# Designing an antibody Fv against an HTH CENPB-type domain-containing protein

Target, an HTH CENPB-type domain-containing protein from Glomeromycetes: MSTNIISESKRIIPEIKTLLECMFHTGIANPRQKMSAQEMREELLLRESRGEINIDDIPKESTIANWITTFSRKWKQSMALRNIEEAEKE

Starting Fv, numbered sequentially within VH and VL: VH: QVQLVESGAEVKKPGSSVKVSCKASGGDFRILAISWVRQAPGQGPEWMGGIFLFSGSAKYAPKFQGRVTITADDFAGTVYMELSSLRSEDTAMYYCAKLNPEKLPYYMDVWGKGTTVTVSS VL: QSVLTQPPSVSAAPGQKVTISCSGSSSKIRGYPISWYQQLPGTAPKLLIYDNNKRPSGIPDRFSGSKSGTSATLGITGLQTGDEADYYCGTSYFSGSLQLVFGGGTKLTVL

This is the structural model for those sequences.
């Protein structure tokens, strides 16, 4: 596989995406425990040091930050729609 | 406080499928994570899979991968578990349970009462 | 074989203390916190302990948990006949994806 012409994928693999979603949800459930992209990456590195995940699968901090922004936006939009639907049922 | 209610008991023939529902109420459905756990007579609980409603992402135990599908209807506030290619060892009590997502580990803090699926010819 | 191993049964008299062990084979328990569930006859499991040693609201402090290395322990003091139940340890880990597992269970008899 040649990597010198084709840029490497920056997509987050499913296992890592699940971990990020769990860490994101922690901040929704406990706002005082909301994690930054840096803190999320530090947690992934800790799991890598334990042999639980591969270093090559850990995204750059900027990738995690972009993921948080996109995921947060979609989640907030979903919650706004939910509030409208609940008001209509009442 | 979140409450979970599974659909009623089912009797099925081998080779068929069953779809069990779990109605969630008393909380914000879209931020829940819901797990399905079964328990055969005289046995311990066995995790089948779950769904993270805030992302729509479903996860499955390897034993059930390919036979189980977990979905949700946000409007109905309901999670579904469909198990295909049923056989007699699938006879069990089936529970839905709320996962409490944290960075480590998940635990199940709210459980439904469970529903029986009986597979017999 | 279960990833988490528990003794099949334990017993003690009312008012006594009992412990229930939960041990893991290797990495699946070492880095992950343990939960404990009580299942009274004919009922769904109920969370007793999470994060190794924390109690949900409404669980009396005579229920306790601890973890050391690859072994975890549920302690119950002041045993009551109503404590007769099956007890399960549980944990989660990642192996390709999120996995949740339970121990095989321990039947507590209060004699």
């Amino acid at each position: 596989m040649s990597t010198n012409i084709i840029s490497e994928s920056k997509r987050i693999i499913p296992e890592i995406k699940t971990l990020l979603e769990c860490m994101f949800h922690t901040g929704i459930a406990n706002p005082r425990q909301k994690m930054s992209a840096q803190e999320m990456r530090e947690e992934l590195l800790l799991r890598e040091s334990r042999g639980e995940i591969n270093i090559d699968d850990i995204p750059k901090e900027s990738t995690i930050a972009n993921w948080i922004t996109t995921f947060s936006r979609k989640w907030k939009q979903s919650m706004a729609l939910r509030n409208i639907e609940e008001a209509e049922k009442e | 406080q979140v409450q979970l209610v599974e659909s009623g008991a089912e009797v099925k023939k081998p080779g068929s499928s069953v779809k069990v529902s779990c109605k969630a109420s008393g909380g914000d459905f879209r931020i829940l994570a819901i797990s399905w756990v079964r328990q055969a007579p005289g046995q311990g609980p066995e995790w089948m899979g779950g769904i993270f409603l805030f992302s729509g992402s479903a996860k499955y135990a390897p034993k059930f991968q390919g036979r189980v599908t977990i979905t949700a209807d946000d409007f109905a506030g309901t999670v579904y578990m469909e198990l295909s290619s049923l056989r007699s060892e699938d006879t069990a009590m089936y529970y839905c349970a709320k996962l409490n997502p944290e960075k480590l580990p998940y635990y199940m803090d709210v459980w439904g009462k469970g529903t029986t699926v009986t597979v017999s010819s | 074989q279960s990833v988490l191993t528990q003794p099949p049964s334990v017993s003690a008299a009312p008012g006594q203390k009992v412990t229930i062990s939960c041990s893991g084979s290797s990495s699946k328990i070492r880095g992950y916190p343990i939960s404990w569930y009580q299942q009274l006859p004919g009922t769904a499991p109920k969370l007793l302990i999470y994060d190794n040693n924390k109690r949900p609201s409404g669980i009396p402090d005579r229920f306790s948990g601890s973890k050391s290395g690859t072994s975890a322990t549920l302690g119950i003091t002041g045993l009551q006949t109503g404590d007769e139940a099956d007890y399960y340890c549980g944990t989660s880990y990642f192996s390709g994806s999120l996995q949740l597992v339970f121990g095989g269970g321990t039947k507590l008899t209060v004699l």

Every structure and binding effect described here is a computer prediction, not a measurement.

## 1. VH K103E

K103E in CDR-H3 is predicted to be deleterious. VH Lys103 lies against target Met35 and hydrogen-bonds to target Thr26 through its backbone. With glutamate, the Fv cannot be placed reliably. The shorter, oppositely charged side chain may suit neither Met35 nor the nearby target Glu43.

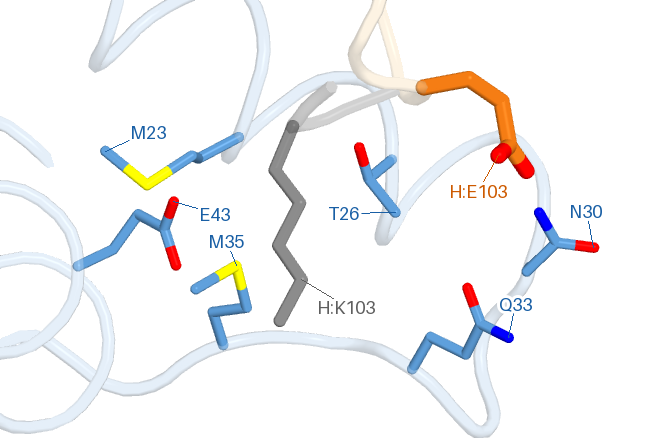
VH K103E overlaid on the earlier pose near target Thr26, Met35 and Glu43, with the old side chain gray, the new one orange and target residues blue. Here and below, any dashes link polar atoms that lie close in one sampled model; the description keeps to bonds found in a majority of the models.

## 2. VH P101F

P101F, also in CDR-H3, gives a predicted loss. VH Pro101 rests on target His25, whereas the phenylalanine version has no dependable binding mode. Proline restricts the backbone, so replacing it may loosen the loop.

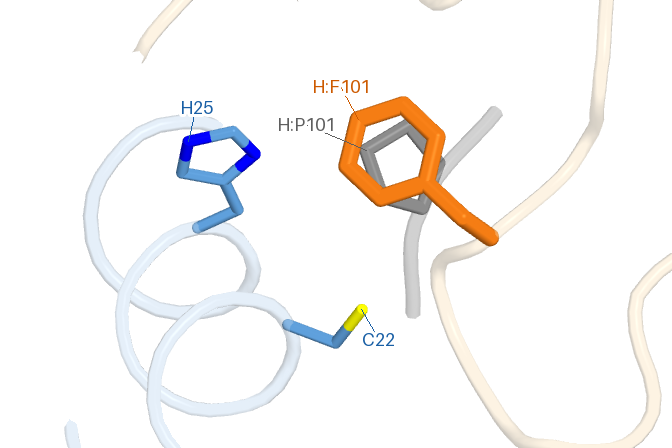
VH P101F with target Cys22 and His25.

## 3. VH S55Y

S55Y in CDR-H2 is predicted to be neutral. Tyrosine keeps the serine's contact with target Phe71 and also reaches target Glu21. The pose shifts: VL Lys28 gains a salt bridge to target Glu15, while VH Lys59 lets go of target Thr18. These exchanges seem to cancel, and the starting design remains the incumbent.

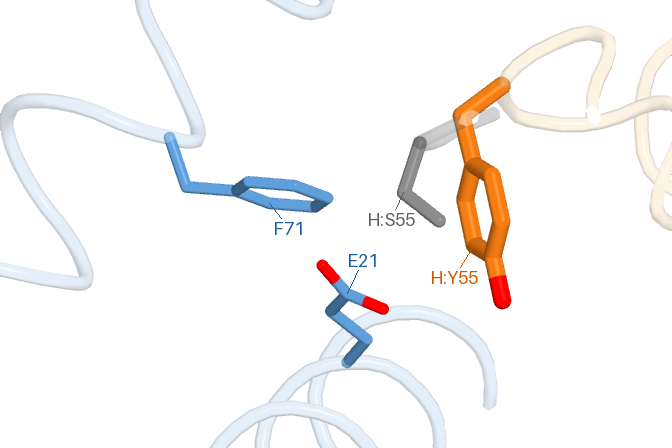
VH S55Y with target Glu21 and Phe71.

## 4. VH Y106V

Y106V in CDR-H3 is predicted to be tolerated, without improving on the incumbent. VH Tyr106 touches target Cys22, while the smaller valine makes no lasting contact. VH Phe54 picks up target Phe24, which may compensate.

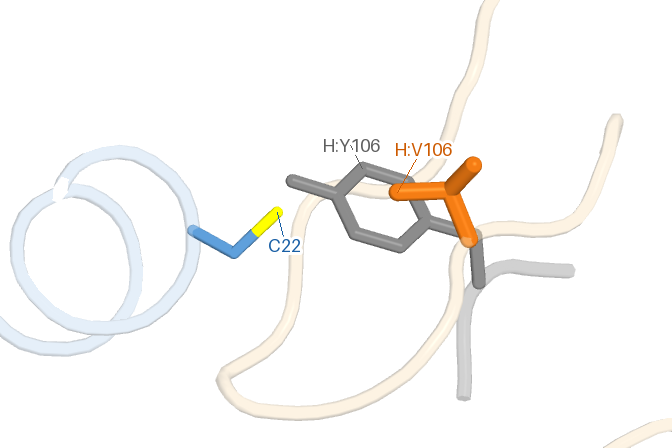
VH Y106V with target Cys22.

## 5. VH F52H

With F52H in CDR-H2, the modelled interaction gets weaker. VH Phe52 sits against target Cys22, and histidine leaves the Fv's position uncertain. This spot on the target helix probably prefers a nonpolar ring to a smaller, polar one.

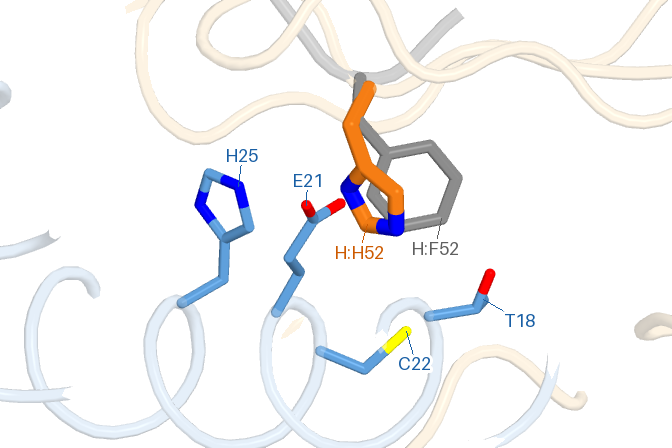
VH F52H with target Thr18, Glu21, Cys22 and His25.

## 6. VL F94Y

F94Y in CDR-L3 is predicted to be harmless. VL Phe94 covers target Glu15, Thr18 and Leu19. Tyrosine keeps Glu15 and Leu19 and hydrogen-bonds to the Glu15 backbone, but loses Thr18. The trade brings no apparent advantage, so phenylalanine stays.

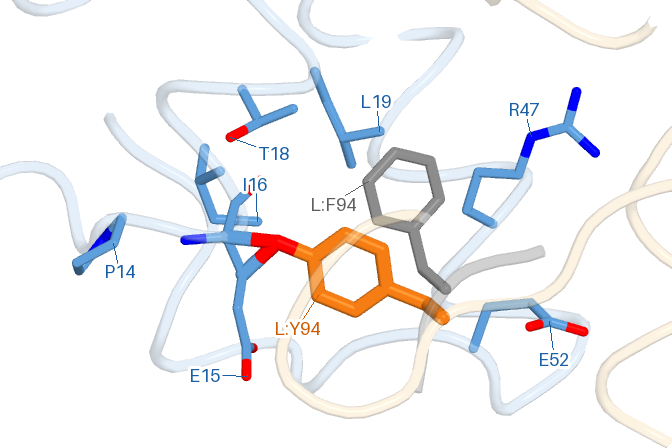
VL F94Y with target Glu15, Thr18 and Leu19.

## 7. VH F29Y

The predicted effect of F29Y in CDR-H1 is neutral. VH Phe29 only grazes target Arg82, whereas tyrosine lies against it and forms a hydrogen bond. Elsewhere, VH Lys59 gains a salt bridge to target Glu21 and VH Ser55 leaves target Phe71. The new polar bonds may merely replace bonds to water, and the incumbent stands.

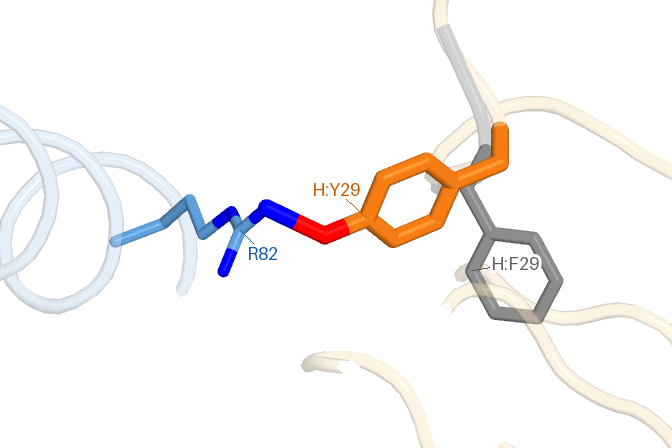
VH F29Y with target Arg82, the old binder overlaid on the new pose.

## 8. VH I31R

I31R in CDR-H1 is predicted to be damaging. VH Ile31 nestles against target Ile28 and Trp75, with a backbone hydrogen bond to target His25. The arginine candidate finds no convincing fit, plausibly because a long, charged side chain is costly in this hydrophobic patch.

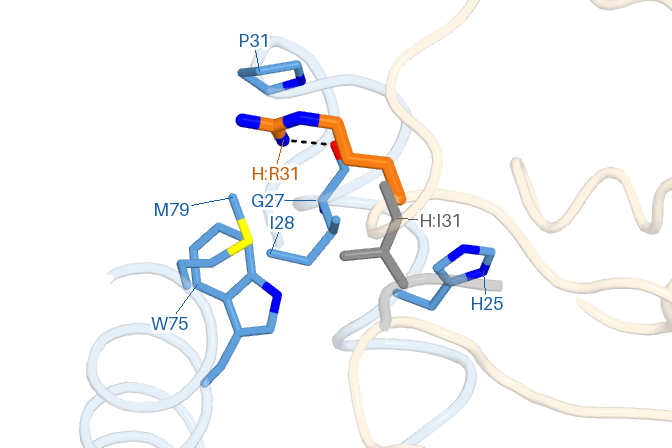
VH I31R with target His25, Ile28 and Trp75.

## 9. VL Y32L

Y32L in CDR-L1 is predicted to be tolerated but is not kept. VL Tyr32 leans on target Glu52 and hydrogen-bonds to it, while leucine hardly reaches it. VH Phe54 again gains target Phe24. The Glu52 bond appears dispensable.

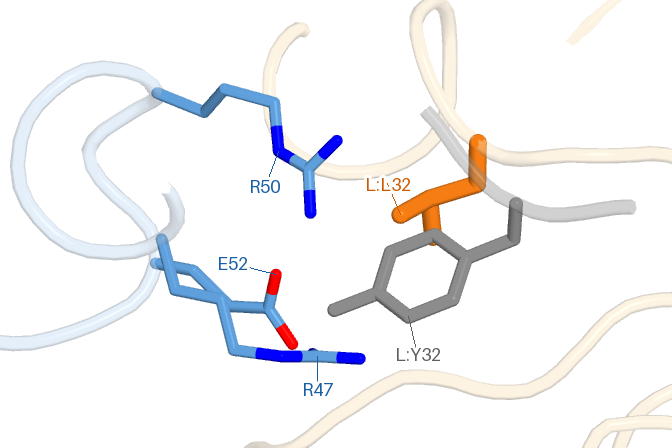
VL Y32L with target Arg47, Arg50 and Glu52.

## 10. VH P101V

P101V is predicted to be harmful. The proline's contact with target His25 gives way to an unreliable pose. Valine is close to proline in size, so bulk alone is unlikely to explain why both it and phenylalanine fall short. The ring's hold on the CDR-H3 backbone fits both results.

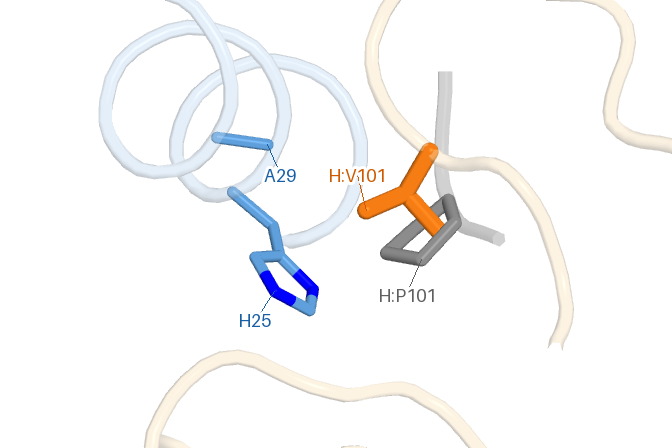
VH P101V with target His25 and Ala29.

## 11. VH N100W

N100W in CDR-H3 is predicted to be beneficial and becomes the incumbent. VH Asn100 has no steady partner, but tryptophan reaches target Ala29. VH Pro101 now also meets target Thr26, and VH Tyr106 touches and hydrogen-bonds to target His25, although VL Phe94 loses target Glu15. The large indole probably adds nonpolar contact while helping to seat the loop.

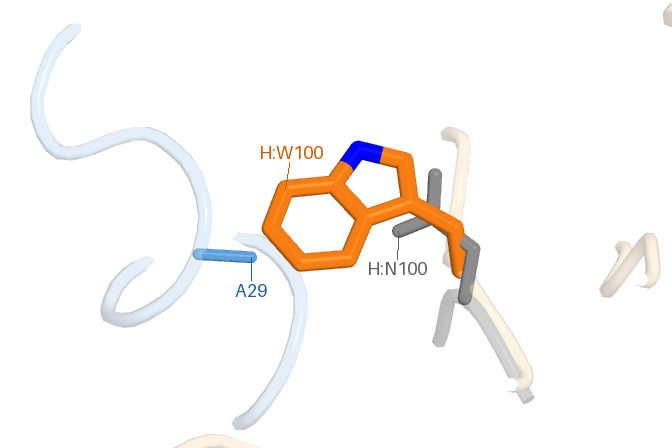
VH N100W with target Ala29.

## 12. VH L32H

L32H in CDR-H1 brings a predicted gain and joins N100W in the incumbent. VH Leu32 merely brushes target His25. Histidine hydrogen-bonds to it and fits against target His25, Ile28, Ala29 and Trp75, suggesting that a flat ring with polar nitrogens suits this mixed surface.

The pose shifts as well. VH Ile31 leaves target Ile28 and moves its backbone hydrogen bond from target His25 to Arg82, while VH Phe54 gains target Trp75.

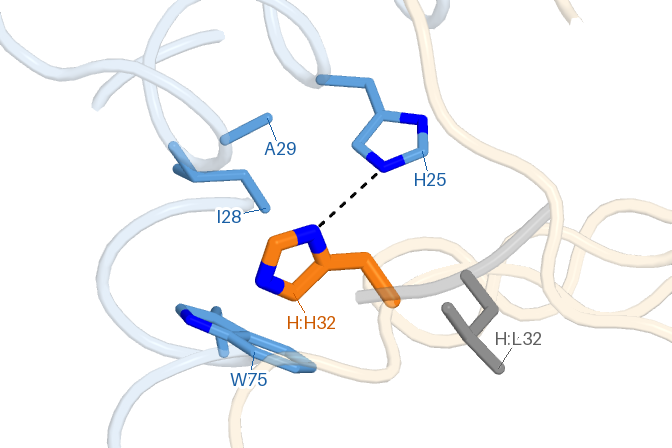
VH L32H with target His25, Ile28, Ala29 and Trp75.

## 13. VL S97T

For S97T in CDR-L3, the prediction is a loss. Serine and threonine both just skim target Thr18, so the local contacts do not explain it. Farther away, VL Tyr32 gains a hydrogen bond to target Glu52, but VH His32 loses its bond to target His25 and its contact with target Ala29. VH Ile31 also loses its bond to target Arg82. The cost may therefore lie in CDR-H1.

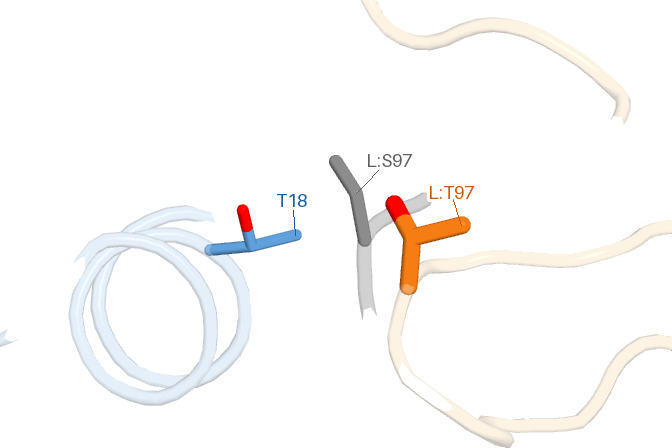
VL S97T with target Thr18.

## 14. VL Q99R

Q99R in CDR-L3 is predicted to be neutral, leaving the incumbent in place. Neither side chain engages the target steadily, so the added charge has no evident partner. The VH Ile31 backbone bond to target Arg82 disappears without apparent cost.

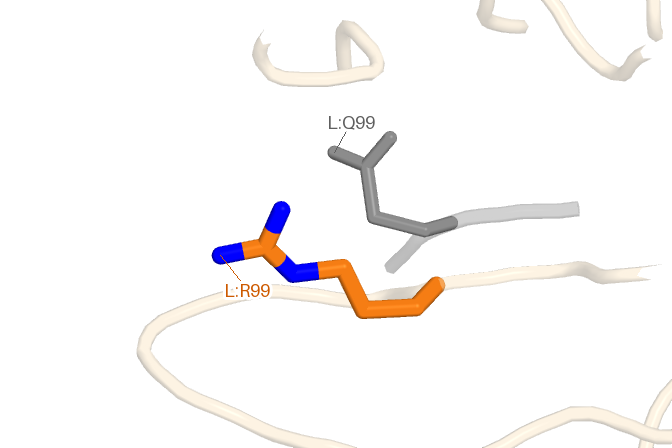
VL Q99R, with no target residue close enough to be drawn.

## 15. VH K103H

K103H is predicted to be strongly deleterious. In the incumbent, VH Lys103 bonds to target Thr26 through its backbone, and with histidine no trustworthy pose emerges. That bond does not itself explain a need for lysine. Both histidine and glutamate give up lysine's reach and full positive charge, either of which may matter.

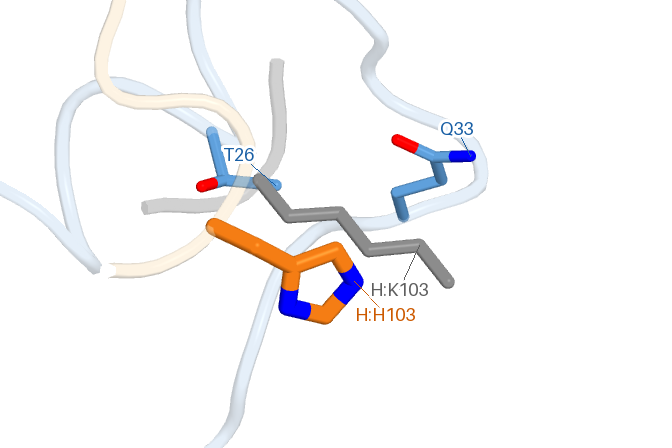
VH K103H with target Thr26 and Gln33.

## 16. VH W100D

W100D produces a large predicted loss. The indole that rests on target Ala29 is gone, and the Fv's placement becomes doubtful. Aspartate, like the original asparagine, is short and polar, and its charge is probably an added burden beside this nonpolar residue.

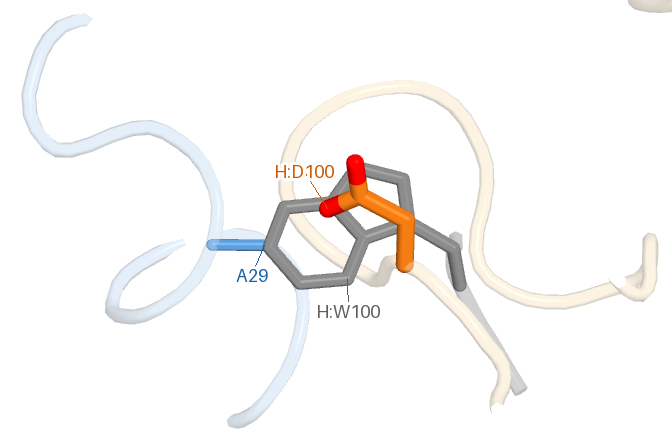
VH W100D overlaid on the earlier pose, with target Ala29.

## 17. VH P105L

With P105L in CDR-H3, the modelled interaction gets stronger, and the change is kept. Neither proline nor leucine holds a steady target contact, but their neighbours find new partners. VH Glu102 and the VH Lys103 backbone hydrogen-bond to target Gln33, and the VH Leu104 backbone bonds to target Thr26.

In exchange, VH His32 and Phe54 lose target Ile28, and VH Leu104 loses target Cys22. Removing this proline may free the loop to adopt a better-fitting shape.

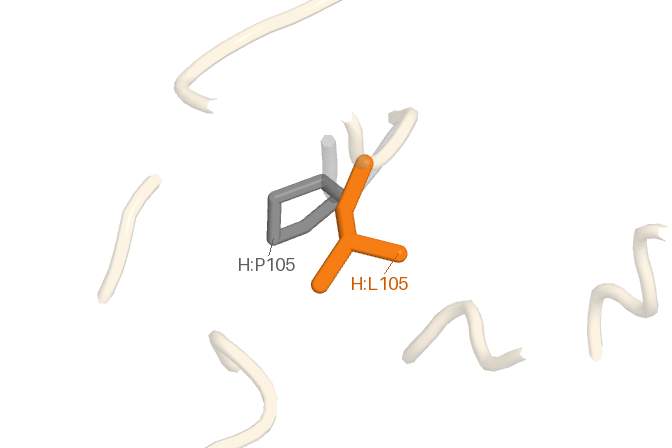
VH P105L, with no target residue close enough to be drawn.

## The final design

The best design carries VH L32H/N100W/P105L: VH: QVQLVESGAEVKKPGSSVKVSCKASGGDFRIHAISWVRQAPGQGPEWMGGIFLFSGSAKYAPKFQGRVTITADDFAGTVYMELSSLRSEDTAMYYCAKLWPEKLLYYMDVWGKGTTVTVSS VL: QSVLTQPPSVSAAPGQKVTISCSGSSSKIRGYPISWYQQLPGTAPKLLIYDNNKRPSGIPDRFSGSKSGTSATLGITGLQTGDEADYYCGTSYFSGSLQLVFGGGTKLTVL

Its predicted binding is far better than that of the starting Fv, though confidence in the modelled interface is only moderate.

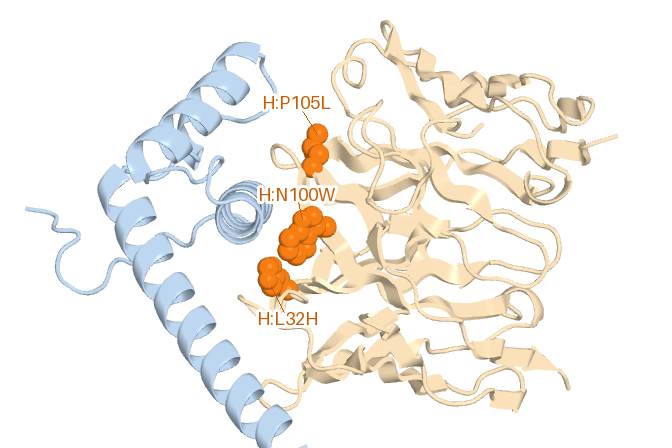
The final complex, with the target pale blue, the binder pale orange and the side chains that differ from the start as orange spheres.

## What this target wants

The predictions favor a binder that surrounds the target helix from Thr18 to Ala29 and reaches target Phe71 and Trp75, mainly through VH. Target His25 is central, touched by VH His32, Phe54, Pro101 and Tyr106. The favored side chains are a hydrogen-bonding ring at VH 32, a large aromatic at VH 100 against target Ala29, and a nonpolar ring at VH 52 against target Cys22. Around them, VH Ser55, Ser57 and Lys59 give target Glu21 polar partners, and VL Phe94 covers target Thr18 and Leu19.

In CDR-H3, the models prefer proline at 101, lysine at 103 and leucine over proline at 105, with the loop's backbone bonding to target Thr26 and Gln33.

The changes predicted to be worth avoiding are arginine at VH 31, histidine at VH 52, aspartate at VH 100, replacing VH Pro101 or Lys103, and threonine at VL 97. VH 29, 55 and 106 and VL 32, 94 and 99 each tolerate the one change tried, in the design then current. Those candidates show that an extra hydrogen bond alone need not improve predicted binding.